Mutating an antibody Fv against the toxin HicA

The target is the toxin HicA from Eubacteriales: MSTFIKFLLRLCRGPISNDISFDDMSRFLKSIGCSMRKKSGGSHRHFKHPDYEKTITLMENTAIRRYQINDVRELLEHLDMCPEEEE

Starting Fv, with VH and VL each numbered sequentially: VH: EVQLVESGGGLVQPGGSLRLSCAASGFDFWYTAMHWVRQAPGKGLEWVASILVIIGITYYADSVKGRFTISADTSKNTAYLQMNSLRAEDTAVYYCARGNRNRGPPSSRMFHYWGQGTLVTVSS VL: DIQMTQSPSSLSASVGDRVTITCRASQSIYEYLAWYQQKPGKAPKLLIYSADTLQSGVPSRFSGSRSGTDFTLTISSLQPEDFATYYCQQYKRRRYTFGQGTKVEIK

Predicted starting complex, target first:
Amino acid sequence: MSTFIKFLLRLCRGPISNDISFDDMSRFLKSIGCSMRKKSGGSHRHFKHPDYEKTITLMENTAIRRYQINDVRELLEHLDMCPEEEE
Amino acid sequence: EVQLVESGGGLVQPGGSLRLSCAASGFDFWYTAMHWVRQAPGKGLEWVASILVIIGITYYADSVKGRFTISADTSKNTAYLQMNSLRAEDTAVYYCARGNRNRGPPSSRMFHYWGQGTLVTVSS
Amino acid sequence: DIQMTQSPSSLSASVGDRVTITCRASQSIYEYLAWYQQKPGKAPKLLIYSADTLQSGVPSRFSGSRSGTDFTLTISSLQPEDFATYYCQQYKRRRYTFGQGTKVEIK
Repeated sequence: MSTFIKFLLRLCRGPISNDISFDDMSRFLKSIGCSMRKKSGGSHRHFKHPDYEKTITLMENTAIRRYQINDVRELLEHLDMCPEEEE
Repeated sequence: EVQLVESGGGLVQPGGSLRLSCAASGFDFWYTAMHWVRQAPGKGLEWVASILVIIGITYYADSVKGRFTISADTSKNTAYLQMNSLRAEDTAVYYCARGNRNRGPPSSRMFHYWGQGTLVTVSS
Repeated sequence: DIQMTQSPSSLSASVGDRVTITCRASQSIYEYLAWYQQKPGKAPKLLIYSADTLQSGVPSRFSGSRSGTDFTLTISSLQPEDFATYYCQQYKRRRYTFGQGTKVEIK
């Protein structure tokens, strides 16, 4: 099972954890088709997916918070990328 | 625009095998779930199988589990249904379907786009 | 698996009649229910999703409602082009299930 798929499954189903870094999440979001924009004068990073109307906002150099994980989970559900928890 | 075109249907004897194809265009196949739904002559709709294309996780109706295999080839934007050990009760029009990804959940799961269907007849 | 019990199996109605079709889920599916219309020889067409949200391009005479696990499709004034078979479908679980269908015949 690839590192990408393990990360995806963790975001879809896993317990909310505090050990997901900005770099790991940023890499993941780009790999599923998001583009990132940096506004001047801050640590905010805005991720857009062409098939999703909401923007995912993360803070560079900080751990990803619970609400941000939920925002990404919502994107993944929107894209129909999350399996059910059935084995 | 989204288009789904099934092919591969035909006449096959019981115990035989057949592979259906669903060629997709107008969307990024890699980010989607694909579905097969069948309809026996004069009968209702029956979901058969689904695949979450990017992760390869599959779901099957009990009536086909162990006999049918759904797969996808992202380089060809095509989903497949491999049907083995065919029975007379598998005779149906087989549709492929996809949700509407541009809507939010849960609407991305329901079947907005459908192909025209391909007929499979299992008869001795 | 979630069973969808649809009624009636068929009905006959006149143009202009109000038509009601019901679907009951064997367990809670929240609002994750779709209604489809299928005309002979054609693929199904999505009418309603999320129990009560009308799909774009579908006439406003169609509506959906939910009460617990009971779901209703209503056609407020039946038109000749509404001759078709209608199916409900739950999508709360990825092992999707359909109702058995309701054939609507125009008198």

All structures and outcomes here are computed predictions, and none has been measured.

Step 1 makes VH N102P in CDR-H3, where the asparagine only grazes target D51 and H78. Predicted affinity falls, and the starting design remains the reference. The variant cannot be placed on the target with confidence, so its contacts are unknown. Proline restricts the backbone and removes its NH, which may not suit this point in the loop.

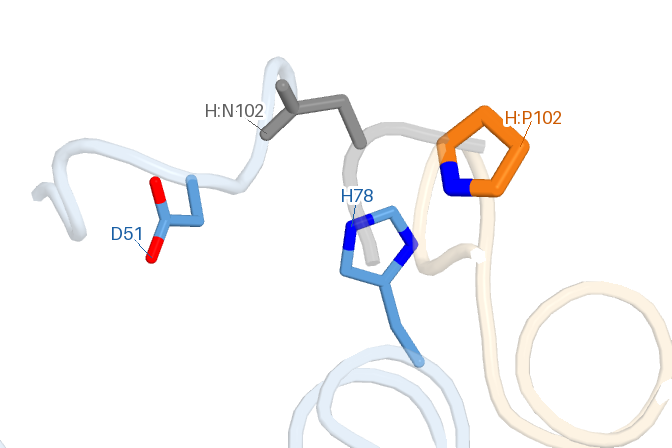
VH N102P laid onto the reference pose near target D51 and H78, with the old side chain gray, the new one orange and target residues blue. Dashes in these pictures mark polar contacts in a single prediction; a bond that most other predictions lack is treated as absent in the text.

Step 2 tries VH R103H in CDR-H3. The arginine makes only marginal contact with target H78. Predicted affinity is about unchanged, and the mutation is not kept. The histidine finds no lasting partner, and VH Y31 loses its hydrogen bonds to the backbone of target I32 and G33. In this pose the arginine seems to contribute little.

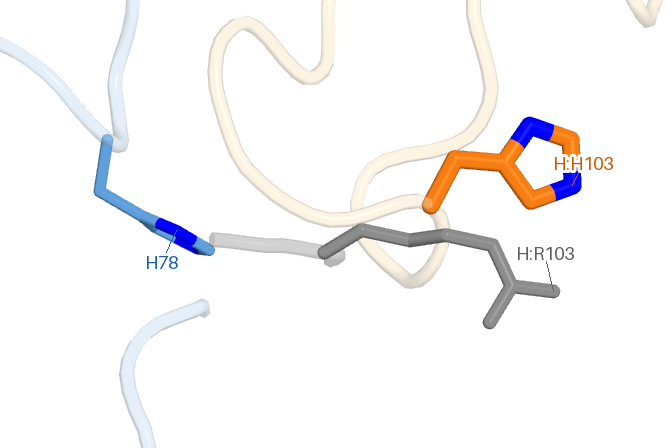
VH R103H beside target H78.

Step 3 pairs VH Y31W in CDR-H1 with VH R103Y. The original tyrosine lies against target I32 and G33 and hydrogen-bonds to their backbone, while the arginine brushes target H78. Predicted affinity holds roughly level, so the reference stays. The tryptophan rests on target I32 without the hydrogen bonds, and VH Y103 makes no consistent contact. Those bonds may be dispensable as long as a nonpolar surface covers target I32.

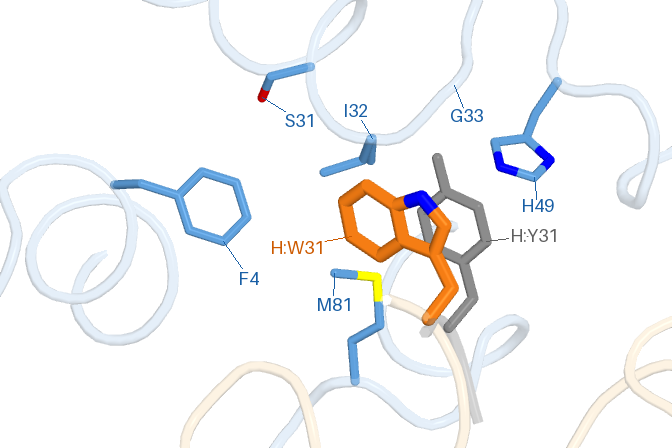
VH Y31W with target S31, I32, G33 and M81.

Step 4 makes VH P105G and VH S108N in CDR-H3. The proline sits against target E77 and H78, and the serine lightly touches target H78 and D80. There is no clear change in predicted affinity, and neither mutation is kept. The glycine forms a backbone-to-backbone hydrogen bond with target H78, while the asparagine skims target L79 and D80. The new bond may offset the lost proline packing.

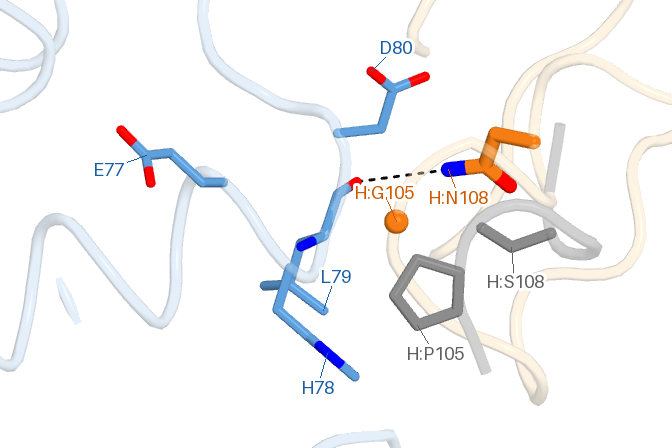
VH P105G and S108N near target E77, H78, L79 and D80, with the old binder laid onto the new pose.

Step 5 combines VH R109A in CDR-H3 with VL R94M in CDR-L3. VH R109 just reaches target D80. VL R94 forms a salt bridge with that aspartate, hydrogen-bonds to the backbone of target C82, and holds target E84 through packing and its own backbone. The pair lowers predicted affinity and is dropped. No reliable pose emerges. Losing the VL salt bridge is a plausible cause, though the mutations are not separated.

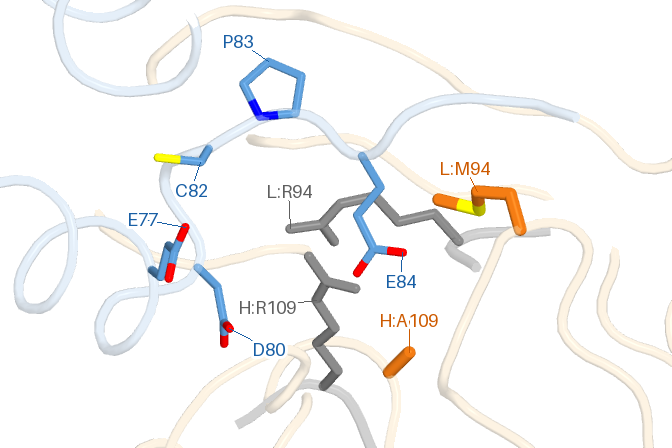
VL R94M and VH R109A with target E77, D80, C82 and E84.

Step 6 tests VH W30R in CDR-H1, where the tryptophan scarcely meets target S31. Predicted affinity rises, and this variant becomes the reference. The arginine has no stable contact itself. However, VH Y31 moves its hydrogen bonding to the backbone of target S31, and VH Y59 gains packing against target E84. The benefit may be indirect, coming from a small resettling of the interface once the bulky ring is gone.

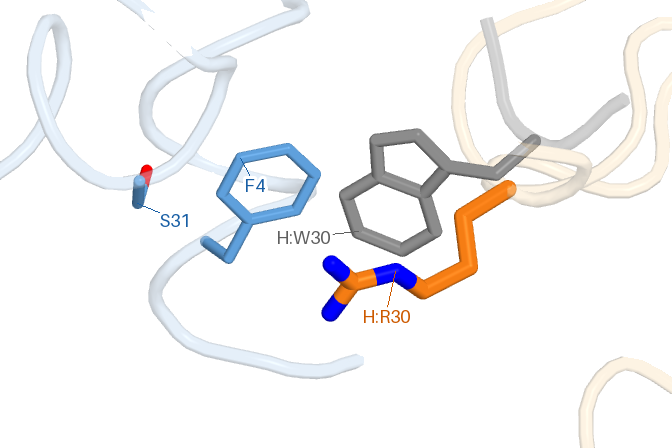
VH W30R near target F4 and S31.

Step 7 makes VH Y31L and, in CDR-H2, VH L52I. The tyrosine now bonds to the backbone of target S31 and lies against target I32 and M81, while VH L52 rests on target P83. Predicted affinity rises, and both mutations are carried forward. VH L31 keeps the tyrosine's packing without its hydrogen bond, and VH I52 reaches target M81 as well as P83. Aliphatic side chains probably fit this nonpolar patch well, but neither mutation can be credited alone.

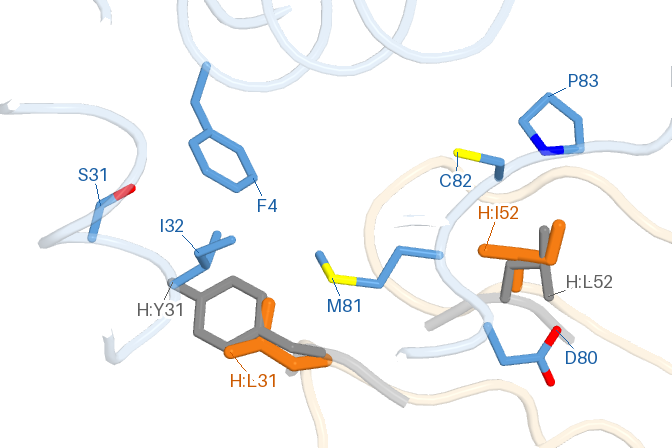
VH Y31L and L52I with target S31, I32, M81 and P83.

Step 8 introduces VH L31R and, in CDR-H2, VH I57T. The leucine covers target I32 and M81, and the isoleucine contacts target P83. Predicted affinity falls sharply, leaving the reference as it is. The arginine turns toward target H49 and P50 and forms a salt bridge with target D51. The threonine has no steady partner, and VH I52 loses target M81 and P83. The new charge pair apparently cannot make up for the lost hydrophobic packing.

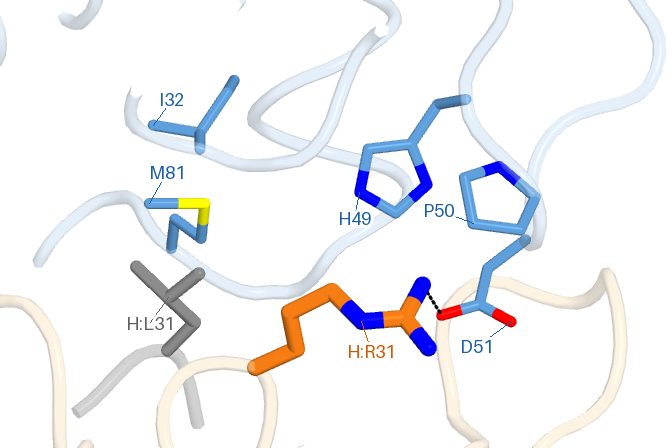
VH L31R with target I32, H49, P50, D51 and M81.

Step 9 makes VH R101H and VH P105V in CDR-H3. The arginine lies against target D51 and L79 and forms a salt bridge with the aspartate, while the proline by now has no persistent contact. A rise in predicted affinity makes this the new reference. Both new residues hydrogen-bond to target H78 through their backbones, and the histidine keeps the packing on target L79. VH R103 gains a bond to the backbone of target Y52, and VH R30 to that of target S31. The loop seems to seat better overall, even without the salt bridge.

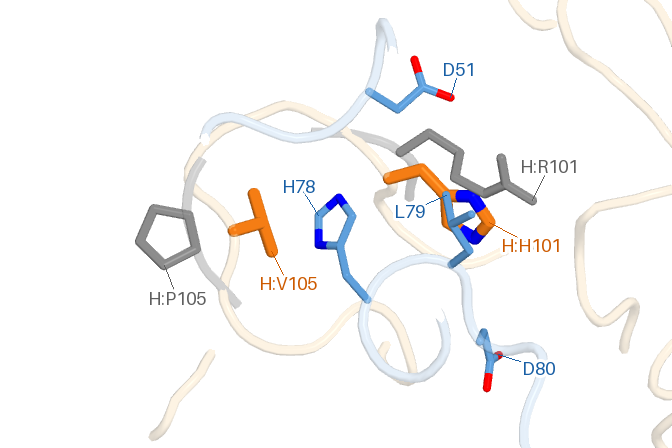
VH R101H and P105V with target D51, H78, L79 and D80.

Step 10 tests VL R94H alone. The arginine still pairs with target D80, bonds to the backbone of target C82 and contacts target E84. Predicted affinity falls steeply, and the arginine stays. The histidine lies against target P83 and E84 and keeps the backbone hydrogen bond to the latter, but the links to target D80 and C82 disappear. A shorter, mostly neutral side chain probably cannot replace arginine's reach and charge here.

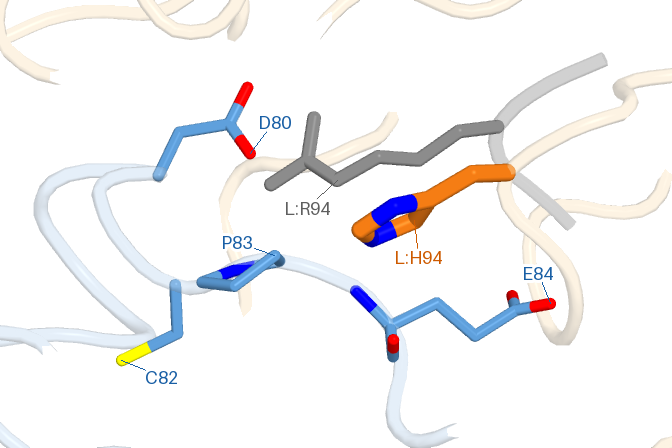
VL R94H with target D80, C82, P83 and E84.

Step 11 combines VH R103P with VL R94H. VH R103 lies along target D51, Y52 and E53 and bonds to the tyrosine's backbone, while VL R94 engages target D80, C82 and E84. The result is a large fall in predicted affinity, and the pair is discarded. The proline preserves the packing without the hydrogen bond, and the histidine again lacks the salt bridge. VL R94H alone gives a large fall too, so this says little about the proline.

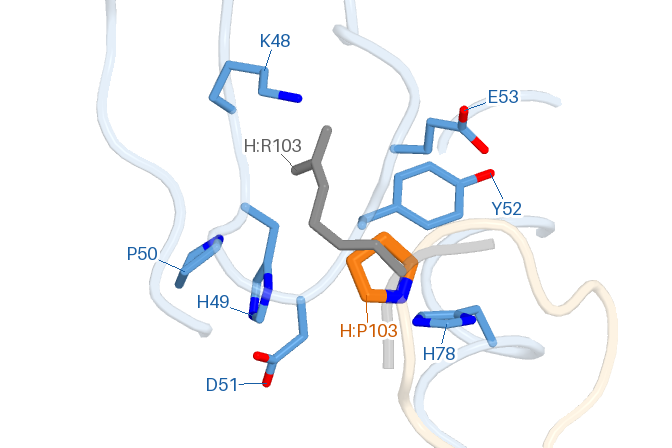
VH R103P beside target D51, Y52 and E53.

Step 12 makes VH I57L, changing a side chain that rests on target P83. Predicted affinity falls by a wide margin, so the isoleucine is retained. The leucine still touches target P83, but VH I52 loses target M81 and P83, and VH L31 also loses target M81. Moving a branch point without changing size seems enough to unsettle the neighboring hydrophobic cluster.

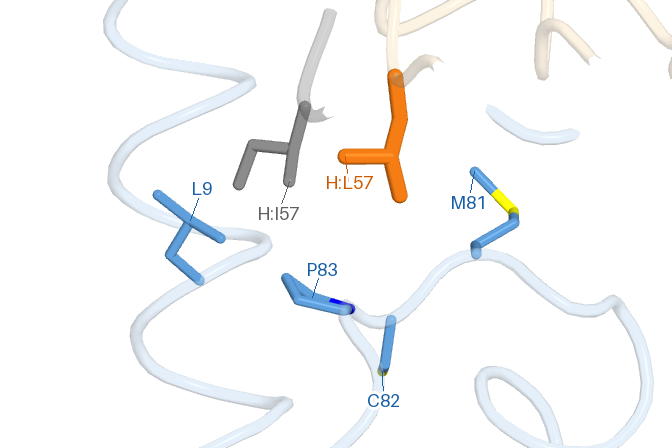
VH I57L with target L9, M81, C82 and P83.

Step 13 pairs VH N102D with VH R103P. The asparagine grazes target D51 and H78, and the arginine runs along target D51 to E53, bonding to the backbone of target Y52. Predicted affinity rises, and both mutations enter the reference. The aspartate remains peripheral, the proline keeps the packing, and VH H101 gains a hydrogen bond to the backbone of target L79. Proline may stiffen the loop in a useful shape, though the aspartate could also contribute.

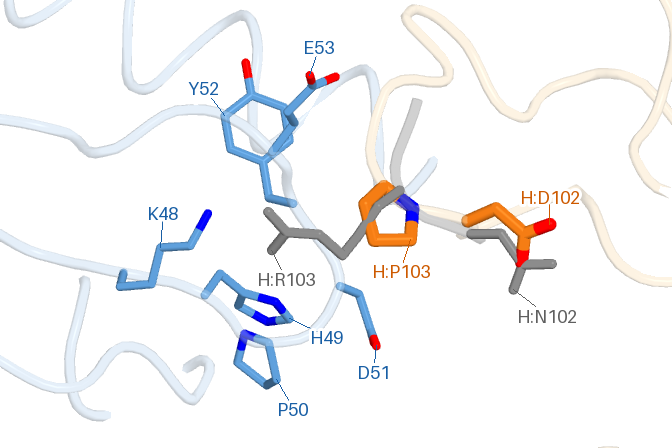
VH N102D and R103P near target D51, Y52 and E53.

Step 14 tries VH I57F with VH G104R in CDR-H3. The isoleucine sits on target P83, and the glycine only brushes target E53. Predicted affinity falls heavily, and neither is kept. Each new residue has the same partner as the old one. Elsewhere, VH H101 loses its backbone bond to target H78, and VH R109 loses a salt bridge with target E77. Either the bulkier ring or the loss of glycine's flexibility could be responsible.

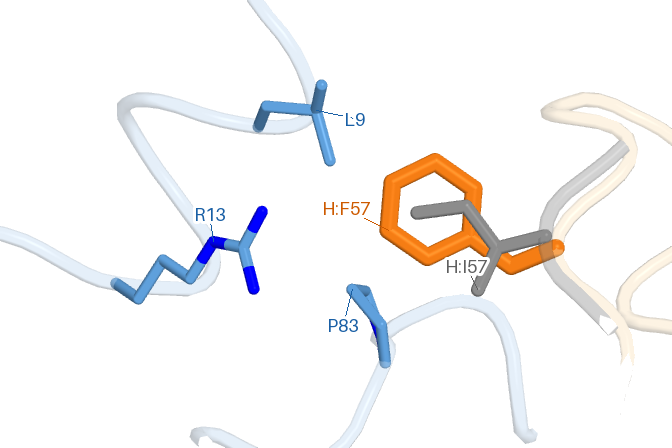
VH I57F with target L9, R13 and P83.

Step 15 combines VH G104R with VL R94H. The glycine is at the edge of target E53, and the VL arginine holds target D80, C82 and E84. Predicted affinity falls far below that of the reference, which stands. The histidine now hydrogen-bonds to target D80, while VH R104 hardly engages target E53 and VH H101 again loses its bond to target H78. A hydrogen bond may be a poor substitute for the salt bridge, although the CDR-H3 mutation clouds the comparison.

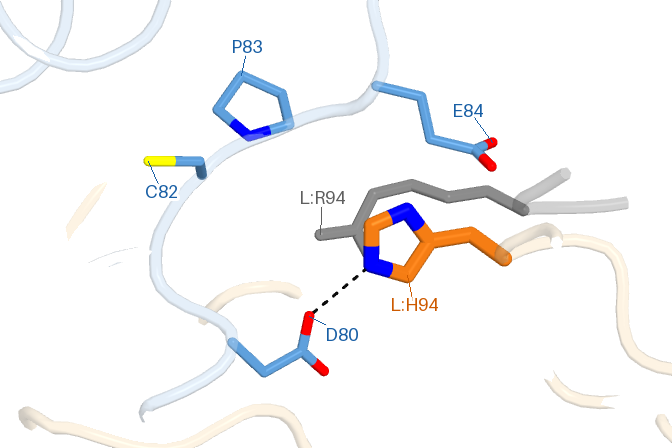
VL R94H beside target D80, C82, P83 and E84.

Step 16 makes VH D28P in CDR-H1 and VH H101R. The aspartate has no regular target contact, whereas the histidine lies against target L79 and hydrogen-bonds with target H78 and L79. Predicted affinity falls, and the reference is unchanged. The proline stays out of contact. The arginine regains its salt bridge with target D51 but gives up those hydrogen bonds. As in step 9, histidine looks the better fit, though neither step isolates it.

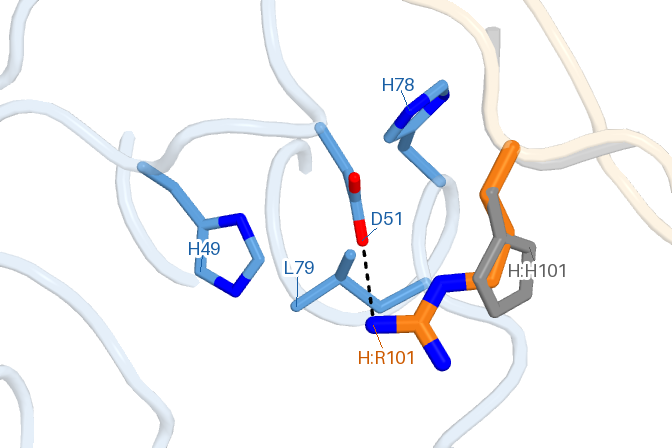
VH H101R with target H49, D51, H78 and L79.

Step 17 introduces VH A33T in CDR-H1 and VH G99I in CDR-H3. The alanine sits against target D80, and the glycine has no settled contact. With these mutations predicted affinity falls, and both are dropped. The threonine hydrogen-bonds to target D80 and the isoleucine skims target L79 and D80, but VH H101 loses its hold on target H78 and L79. Added bulk at these small positions may push the histidine aside.

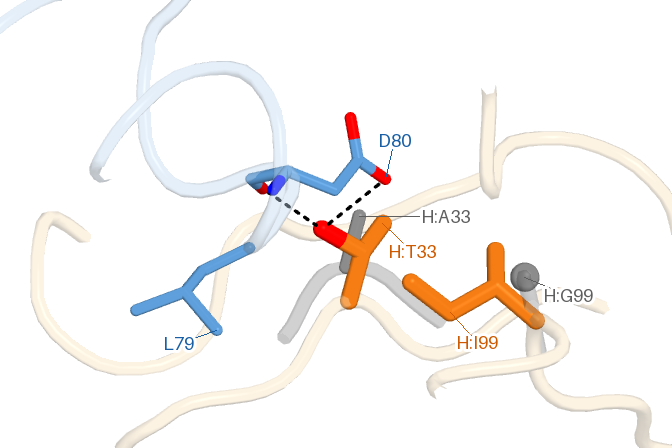
VH A33T and G99I with target L79 and D80.

Step 18 pairs VH G104R with VL Y32D in CDR-L1. The glycine lightly touches target E53, and the tyrosine makes no sustained contact. Predicted affinity falls, so the reference stays. Neither new side chain gains a firm partner, VH R109 switches from target E77 to D80, and VH H101 loses its bond to target H78. The losses at target E77 and H78 recur in every variant with VH G104R, suggesting that the glycine supports the loop's shape, though it is never mutated alone.

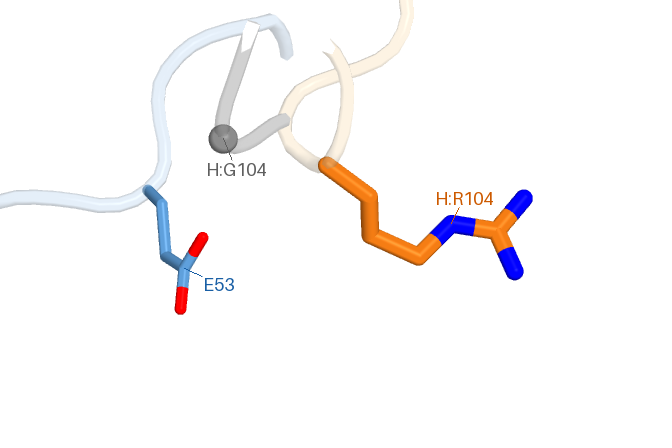
VH G104R beside target E53.

The best design is the reference from step 13, with predicted affinity far above the start and a confidently modelled interface. It carries VH W30R, Y31L, L52I, R101H, N102D, R103P and P105V, with VL unchanged.

Final sequence: VH: EVQLVESGGGLVQPGGSLRLSCAASGFDFRLTAMHWVRQAPGKGLEWVASIIVIIGITYYADSVKGRFTISADTSKNTAYLQMNSLRAEDTAVYYCARGNHDPGVPSSRMFHYWGQGTLVTVSS VL: DIQMTQSPSSLSASVGDRVTITCRASQSIYEYLAWYQQKPGKAPKLLIYSADTLQSGVPSRFSGSRSGTDFTLTISSLQPEDFATYYCQQYKRRRYTFGQGTKVEIK

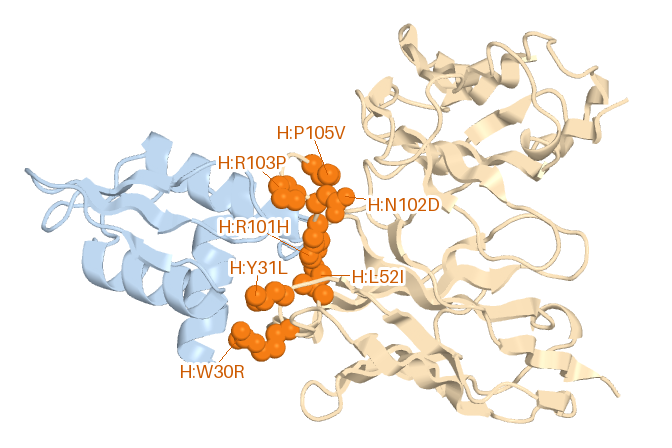
The whole final complex, with the target pale blue, the binder pale orange and side chains that differ from the start as orange spheres.

The predictions favor a closely fitted aliphatic surface over the target's nonpolar residues. VH L31, I52 and I57 cover target I32, M81 and P83, while VH I54 and I55 meet target F4 and I5. At the edge of this patch, arginine does better than tryptophan at VH 30. The acidic residues toward the target's C terminus suit long, positive side chains. VL R94 on target D80 is the best supported, joined by VL R93 on target E84 and VH R109 on target E77 and E84.

In CDR-H3, the predictions favor VH H101 and V105, whose backbones bond to target H78, together with VH D102 and a VH P103 that lies along target D51 to E53. They argue against histidine at VL 94, proline at VH 102, and even the conservative change to leucine at VH 57. Less certainly, because the evidence comes from paired mutations, they disfavor arginine at VH 31, 101 or 104 and extra bulk at VH 33 and 99. Here a new salt bridge or hydrogen bond tends not to raise predicted affinity when it costs existing packing or the loop's hold on target H78.